The target is small ribosomal subunit protein uS17 from Synechococcus sp.: MAVKERVGTVVSDKMEKTVVVAVENRFPHPIYKKTVSRTTRYKVHDEDNRCQVGDRVRITETRPLSRSKRWAVAEIMTTKSGS

The starting antibody Fv, numbered sequentially along each chain: VH: EVQLQESGPSLVKPSQTLSLTCSVTGDSITSGYWSWIRKFPGNKLEYMGYIFVFDFTYYHPSLKSRISITRDTSKNQYYLQLNSVTTEDTATYYCARNSGEYWGQGTSVTVSS VL: DIVLTQSPATLSVTPGDSVSLSCRASQSVSYLFHWYQQKSHESPRLLIKYAKQLVSGIPSRFSGSGSGTDFTLSINSVETEDFGMYFCQQTFELPYTFGGGTKLEIK

Predicted structure:
């Protein structure tokens, strides 16, 4: 099975062992040629409760851990203030 | 401080299984991913794979048929098993936190008759 | 697989010189790119993470620049302890890959 990874920013850390990570995808509009973006929010497992809002994180797809949680934190890339 | 230490045999015969242990101190292996990386003679580095939360794994496609990475969280150790080795598997083997944040000292493994 | 090409293969310098080591990726790796040092008889040591972030404990004479496909490691005023191998790595796409290395040697 191909491993899916994403990079995003922690936008919520209020749940035990769970954070919300916002992942932005940017692409040129095919007609207007201007860059547009789409943000997807993922519920992400944070086993050690280490993530803080503002952290940049790598997340990896897992088996479904709950109805809405199928990702886990693989790496904290930068801490809060460094975005 | 996170420290990693490889252990295992330095000589393995062709067609046998190479088994290595990484002992980790200073952090728990329950979160993040924990890697095996090898360096061939001639300074070529190859990322072999990792073990991740809930025992999910990634393996380099060229190794997928013969590699296994496992862990024992109660001992804070993770393991490499590489089956059916050949002389081309002769390398220094490293365990590493994430993709290379911290490395073990490395263990030299020779595959020879 | 993403190929990382390091140049030059060997760089001979005198302590006190400033140098730049190049790594070029076969496709964009964004900023998910890292530099390592490996001295004789030692394990690799992470110097620069995410293209430009100096790792805690690494001397400030090391710096990284670049994004996308072209990356540079700079060492201002090389010290005798800096001689050894330098490797680049991308972590943008699995399998993660390393460059072939640049040997920094005296003279």
């Amino acid at each position: 099975m191909a491993v899916k990874e994403r990079v995003g920013t922690v936008v919520s850390d209020k749940m035990e062992k769970t954070v919300v990570v916002a992942v932005e995808n940017r692409f040129p509009h095919p007609i207007y040629k201007k860059t547009v973006s789409r943000t997807t929010r993922y519920k992400v497992h944070d086993e050690d409760n280490r993530c803080q809002v503002g952290d940049r994180v790598r997340i990896t797809e897992t088996r479904p851990l709950s109805r809405s949680k199928r990702w886990a934190v693989a790496e904290i890339m930068t801490t809060k203030s460094g975005s | 401080e996170v420290q990693l230490q490889e252990s295992g045999p330095s000589l393995v015969k062709p067609s046998q299984t190479l088994s290595l242990t990484c002992s980790v101190t200073g952090d728990s292996i329950t979160s993040g991913y924990w890697s095996w990386i090898r360096k061939f003679p001639g300074n070529k580095l190859e990322y072999m794979g990792y073990i991740f939360v809930f025992d999910f794994t990634y393996y380099h496609p060229s190794l997928k048929s013969r590699i296994s990475i496992t862990r024992d969280t109660s001992k804070n150790q993770y393991y490499l098993q590489l089956n059916s080795v050949t002389t081309e598997d002769t390398a220094t083997y490293y365990c590493a936190r994430n993709s290379g944040e911290y490395w073990g000292q490395g263990t030299s493994v020779t595959v020879s008759s | 697989d993403i190929v990382l090409t390091q140049s030059p293969a060997t760089l001979s310098v005198t302590p006190g010189d400033s140098v730049s080591l190049s790594c070029r990726a076969s496709q964009s790796v964004s900023y998910l790119f890292h530099w390592y040092q490996q001295k004789s008889h030692e394990s690799p040591r992470l110097l620069i993470k995410y293209a430009k972030q100096l790792v805690s404990g690494i001397p400030s004479r090391f710096s990284g620049s670049g994004s996308g496909t072209d990356f540079t490691l700079s060492i201002n005023s090389v010290e005798t302890e800096d001689f050894g191998m330098y490797f680049c790595q991308q972590t943008f796409e699995l399998p993660y890959t390393f460059g072939g290395g640049t040997k920094l040697e005296i003279k």

Every structure and binding outcome here is predicted by computation, not measured.

## Step 1

Heavy-chain Phe52Leu comes with light-chain Tyr50Lys. Phe52 rests on target Thr60 and Ala72 through Ala74, while Tyr50 hydrogen-bonds to target Glu75 and touches Met77. Does the pair help, hurt or make no difference?

It hurts predicted binding badly, leaving no reliable pose. Losing aromatic surface may be why, though neither mutation can be blamed alone.

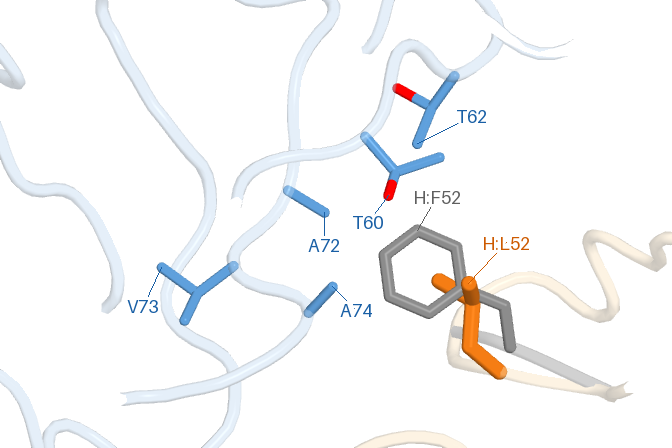
Heavy-chain Phe52Leu overlaid on the parent's pose, with the old side chain gray, the new one orange, and target Thr60, Thr62 and Ala72 through Ala74 blue. The close-ups each come from a single predicted structure, whose polar contacts are dashed; the text goes by what most predictions agree on, which may be fewer bonds.

## Step 2

Light-chain Leu32Tyr and Tyr50Arg replace a leucine grazing target Val7, Arg58 and Met77, and the tyrosine beside target Glu75. Is modelled binding better or worse than the parent sequence's?

Far worse, and the complex cannot be placed confidently. Both variants with a positive charge at light-chain 50 fare poorly, suggesting a preference for a ring, though each carries another mutation.

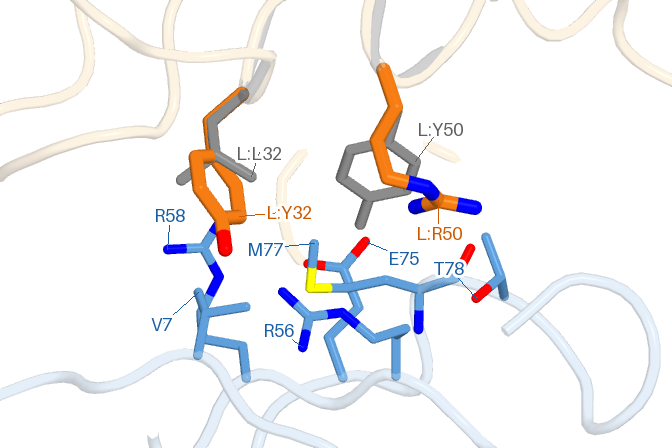
Light-chain Leu32Tyr and Tyr50Arg overlaid on the parent's pose, near target Val7, Arg58, Glu75 and Met77.

## Step 3

Heavy-chain Gly32Met adds a side chain where glycine only brushes target Val73 and Ala74. What does this do to predicted affinity?

It raises it, and this becomes the parent sequence. Methionine lies against target Arg50 and Val73 through Ile76, probably filling unused space. Heavy-chain Ser28 and Ser31 gain hydrogen bonds to target Arg50, and heavy-chain Tyr33 trades its bond to target Glu75 for one to Glu5.

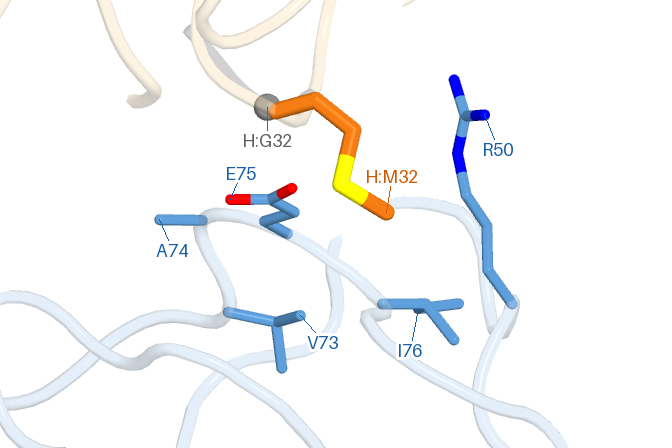
Heavy-chain Gly32Met with target Arg50 and Val73 through Ile76.

## Step 4

Heavy-chain Tyr33Phe and light-chain Thr91Val each remove a hydroxyl. Tyr33 hydrogen-bonds to target Glu5 and Thr60, and Thr91 to target Arg58. Is this variant worth synthesizing for tighter binding?

Probably not; predicted binding is about unchanged, so the parent stays. The side-chain hydrogen bonds vanish, but backbone bonds to target Ala74 and Arg58 persist, and the new ring touches target Ala74 and Glu75. The hydroxyls seem dispensable.

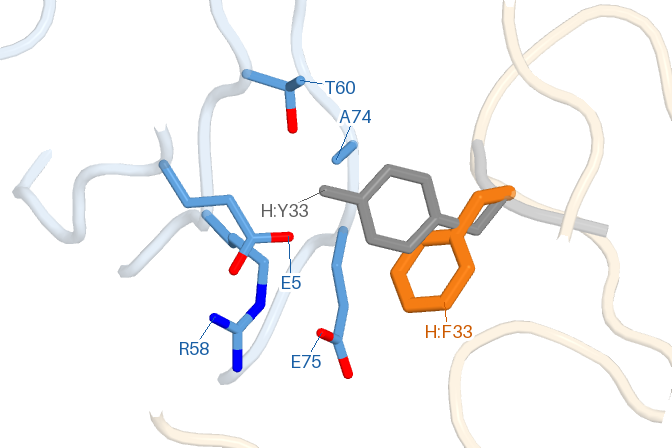
Heavy-chain Tyr33Phe with target Glu5, Thr60, Ala74 and Glu75.

## Step 5

In heavy-chain Ser31Ile and Asn98Asp, the outgoing serine hydrogen-bonds to target Asp48 and Arg50, and the asparagine leans on target Glu75. Helpful, harmful or neutral?

Very harmful to predicted binding, with no dependable pose. Isoleucine's side chain cannot hydrogen-bond, and aspartate may repel target Glu75; either could be responsible.

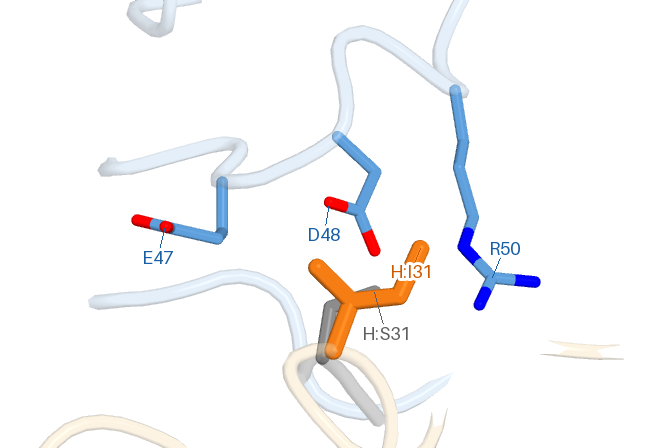
Heavy-chain Ser31Ile overlaid on the parent's pose, near target Glu47, Asp48 and Arg50.

## Step 6

Light-chain Leu94Tyr and Tyr96Thr replace a leucine against target Val3 and Glu5, and a tyrosine hydrogen-bonded to that glutamate. Should binding get better or worse?

Worse, by prediction. The new tyrosine only skims target Glu5, and threonine makes no lasting contact, probably because it is too short.

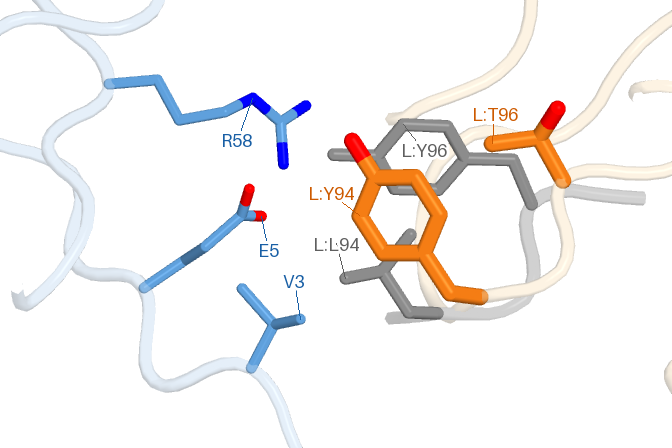
Light-chain Leu94Tyr and Tyr96Thr with target Val3, Glu5 and Arg58.

## Step 7

Heavy-chain Met32Gly and Phe54Leu remove the methionine spanning target Arg50 and Val73 through Ile76, and a ring against target His45 and Leu65. How does computed affinity respond?

It falls. Glycine keeps only faint contacts, neighboring hydrogen bonds to target Arg50 disappear, and leucine retains only target Leu65. Undoing step 3 could explain the loss, so leucine's share is unclear.

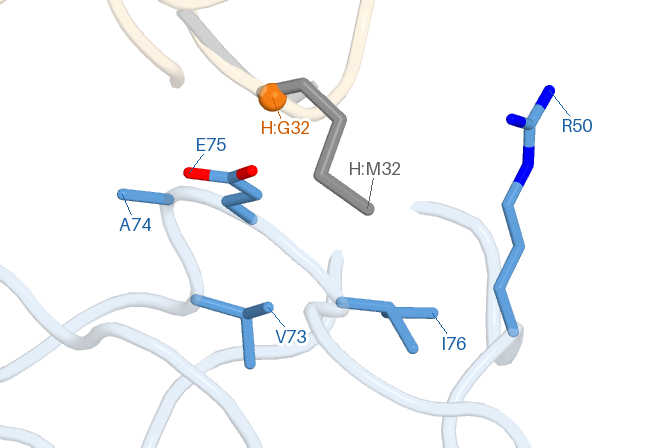
Heavy-chain Met32Gly with target Arg50 and Val73 through Ile76.

## Step 8

Heavy-chain Tyr33Gly accompanies heavy-chain Tyr50Met. Tyr33 lies across target Arg58, Thr60 and Ala74, whereas this Tyr50 hardly reaches target Val3, Glu5 and Thr60. Would you make this variant to tighten binding?

No, it is predicted to bind far worse, and no convincing pose emerges. Losing the well-packed ring at heavy-chain 33 is the likelier cause, though it is not tested alone.

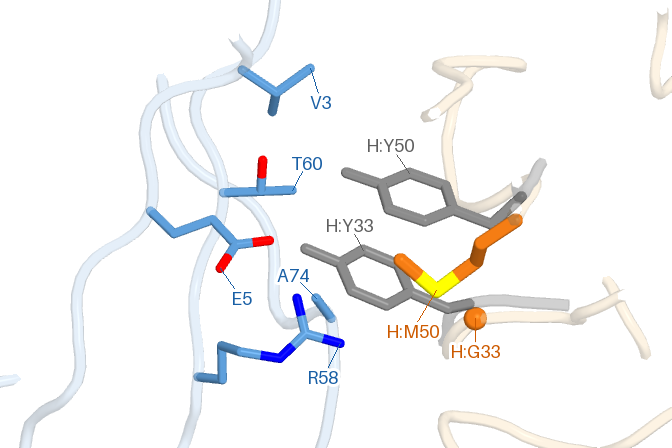
Heavy-chain Tyr33Gly and Tyr50Met with target Val3, Glu5, Arg58, Thr60 and Ala74.

## Step 9

Heavy-chain Phe56Gln joins light-chain Tyr50Trp. Phe56 sits against target Thr62 and Arg63, and Tyr50 contacts target Glu75 and Met77. Does this help, hurt or do neither?

It helps predicted binding, and both mutations enter the parent sequence. Glutamine touches target Thr62 and hydrogen-bonds to the Glu61 backbone. Tryptophan covers target Glu75 and Met77, bonding to the latter's backbone. Either new bond, or the broader ring, may supply the gain.

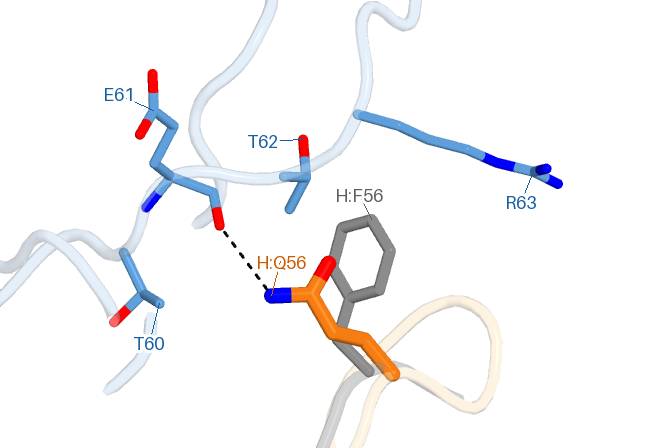
Heavy-chain Phe56Gln with target Thr60 through Arg63.

## Step 10

Heavy-chain Met32Gly and Tyr33Leu alter neighbors that both touch target Ala74, with Met32 also reaching target Arg50 and Tyr33 target Glu5, Arg58 and Thr60. Better or worse than the parent sequence?

Predicted binding is worse. Glycine makes little contact, leucine keeps only target Ala74, and the loop loses hydrogen bonds to target Asp48 and Arg50. The larger side chains may help seat this loop.

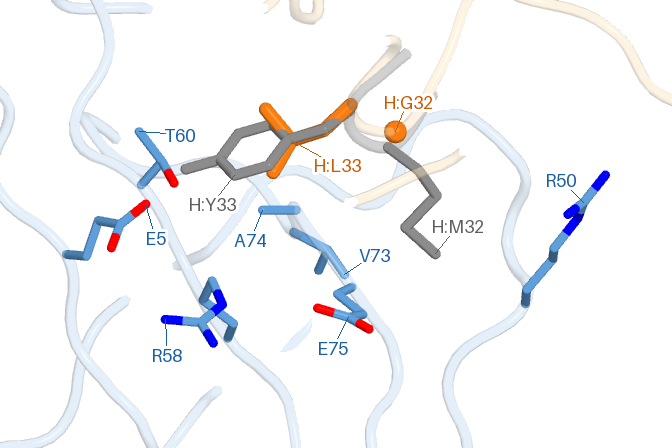
Heavy-chain Met32Gly and Tyr33Leu with target Glu5, Arg50, Arg58, Thr60 and Ala74.

## Step 11

Heavy-chain Trp34Arg comes with light-chain Thr91Asn. Trp34 has no consistent target contact, while Thr91 makes backbone and side-chain hydrogen bonds with target Arg58. What happens to expected affinity?

It rises, and both mutations are carried forward. Asparagine preserves the bonds to target Arg58. However, the new arginine sits near target Arg50 and heavy-chain Glu101 near target Glu75, both like-charge pairings. The contacts do not explain the gain.

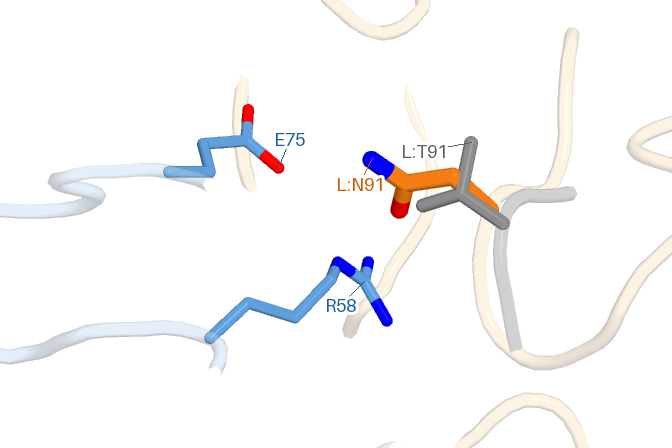
Light-chain Thr91Asn with target Arg58 and Glu75.

## Step 12

Heavy-chain Tyr50Phe trims a residue in slight contact with target Val3 and Thr60. Is it worth making for a tighter binder?

Probably not; modelled binding is about equal, and the parent stays. Phenylalanine still grazes target Val3, so the hydroxyl apparently contributes little.

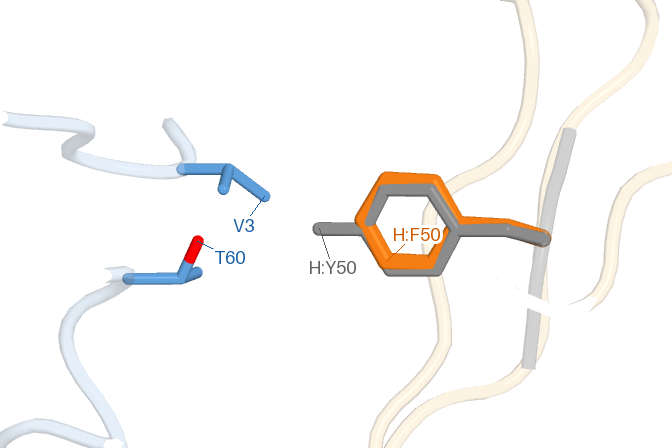
Heavy-chain Tyr50Phe with target Val3 and Thr60.

## Step 13

Heavy-chain Ser28Asn changes a residue whose backbone hydrogen-bonds to target Arg50. Would you rate it helpful, harmful or neutral?

Neutral in the prediction, so it is not kept. The bond survives, presumably because it does not depend on the side chain.

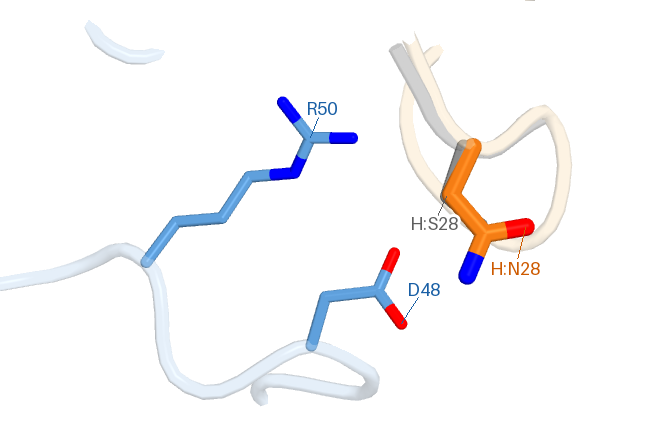
Heavy-chain Ser28Asn with target Asp48 and Arg50.

## Step 14

Heavy-chain Tyr33Leu and Phe52Tyr change two rings that share target Thr60 and Ala74. Does predicted binding end up stronger or weaker?

Much weaker. Leucine contacts only target Ala74, while the new tyrosine keeps phenylalanine's packing and adds hydrogen bonds to the backbone of target Ala72 and Val73. These may fail to offset the lost ring, or burying the hydroxyl may carry its own cost.

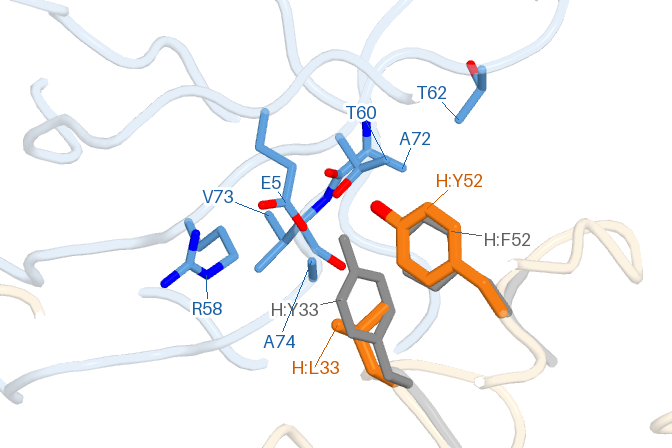
Heavy-chain Tyr33Leu and Phe52Tyr with target Glu5, Arg58, Thr60 and Ala72 through Ala74.

## Step 15

Heavy-chain Met32Gly and Gln56Leu replace the methionine against target Arg50, Ala74 and Ile76, and the glutamine bonded to target Glu61. Does this variant merit synthesis for tighter binding?

No, its predicted binding is far worse. Both new residues make only glancing contact, and heavy-chain Asp27 loses its salt bridge to target Arg50. Two loops probably loosen at once.

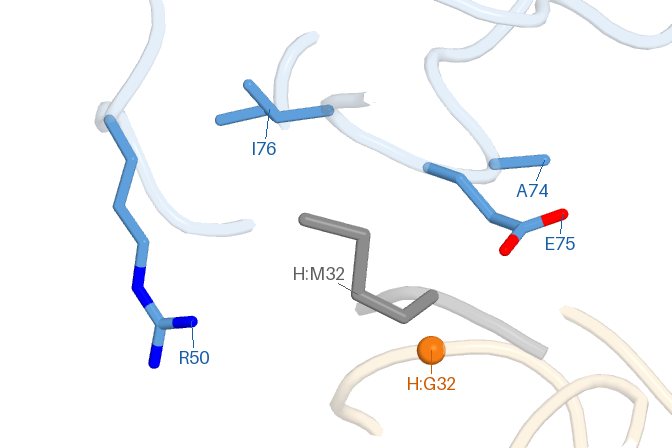
Heavy-chain Met32Gly with target Arg50, Ala74, Glu75 and Ile76.

## What the predictions favor

The best design comes from step 11, with a confidently modelled interface and far better predicted binding than the start. It carries heavy-chain Gly32Met, Trp34Arg and Phe56Gln, plus light-chain Tyr50Trp and Thr91Asn.

Its sequence: VH: EVQLQESGPSLVKPSQTLSLTCSVTGDSITSMYRSWIRKFPGNKLEYMGYIFVFDQTYYHPSLKSRISITRDTSKNQYYLQLNSVTTEDTATYYCARNSGEYWGQGTSVTVSS VL: DIVLTQSPATLSVTPGDSVSLSCRASQSVSYLFHWYQQKSHESPRLLIKWAKQLVSGIPSRFSGSGSGTDFTLSINSVETEDFGMYFCQQNFELPYTFGGGTKLEIK

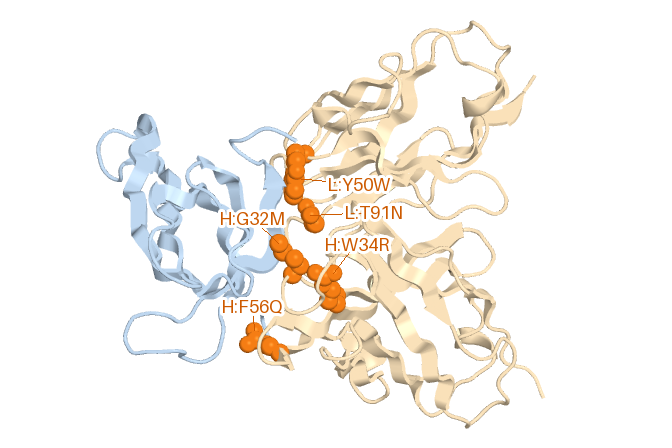
The final complex, with the target pale blue, the binder pale orange and side chains changed from the start as orange spheres.

The predictions favor nonpolar bulk against target Thr60 and the Ala72 to Met77 strand: methionine at heavy-chain 32, and aromatic rings at heavy-chain 33 and 52 and light-chain 50. Only the methionine's benefit is isolated; the other preferences are inferred from paired mutations.

Around this core, they favor polar partners: heavy-chain Asp27, Thr30 and Ser31 for target Asp48 and Arg50, heavy-chain Gln56 for the target's Glu61 backbone, and light-chain Asn91 for target Arg58. Light-chain Leu94 and Tyr96 appear worth keeping against target Val3 and Glu5.

They argue against shrinking heavy-chain 32, removing the core rings, or placing a positive charge at light-chain 50. Combining a nonpolar heavy-chain 31 with an acidic heavy-chain 98 also fares poorly, and extra hydrogen bonds alone do not ensure better predicted binding.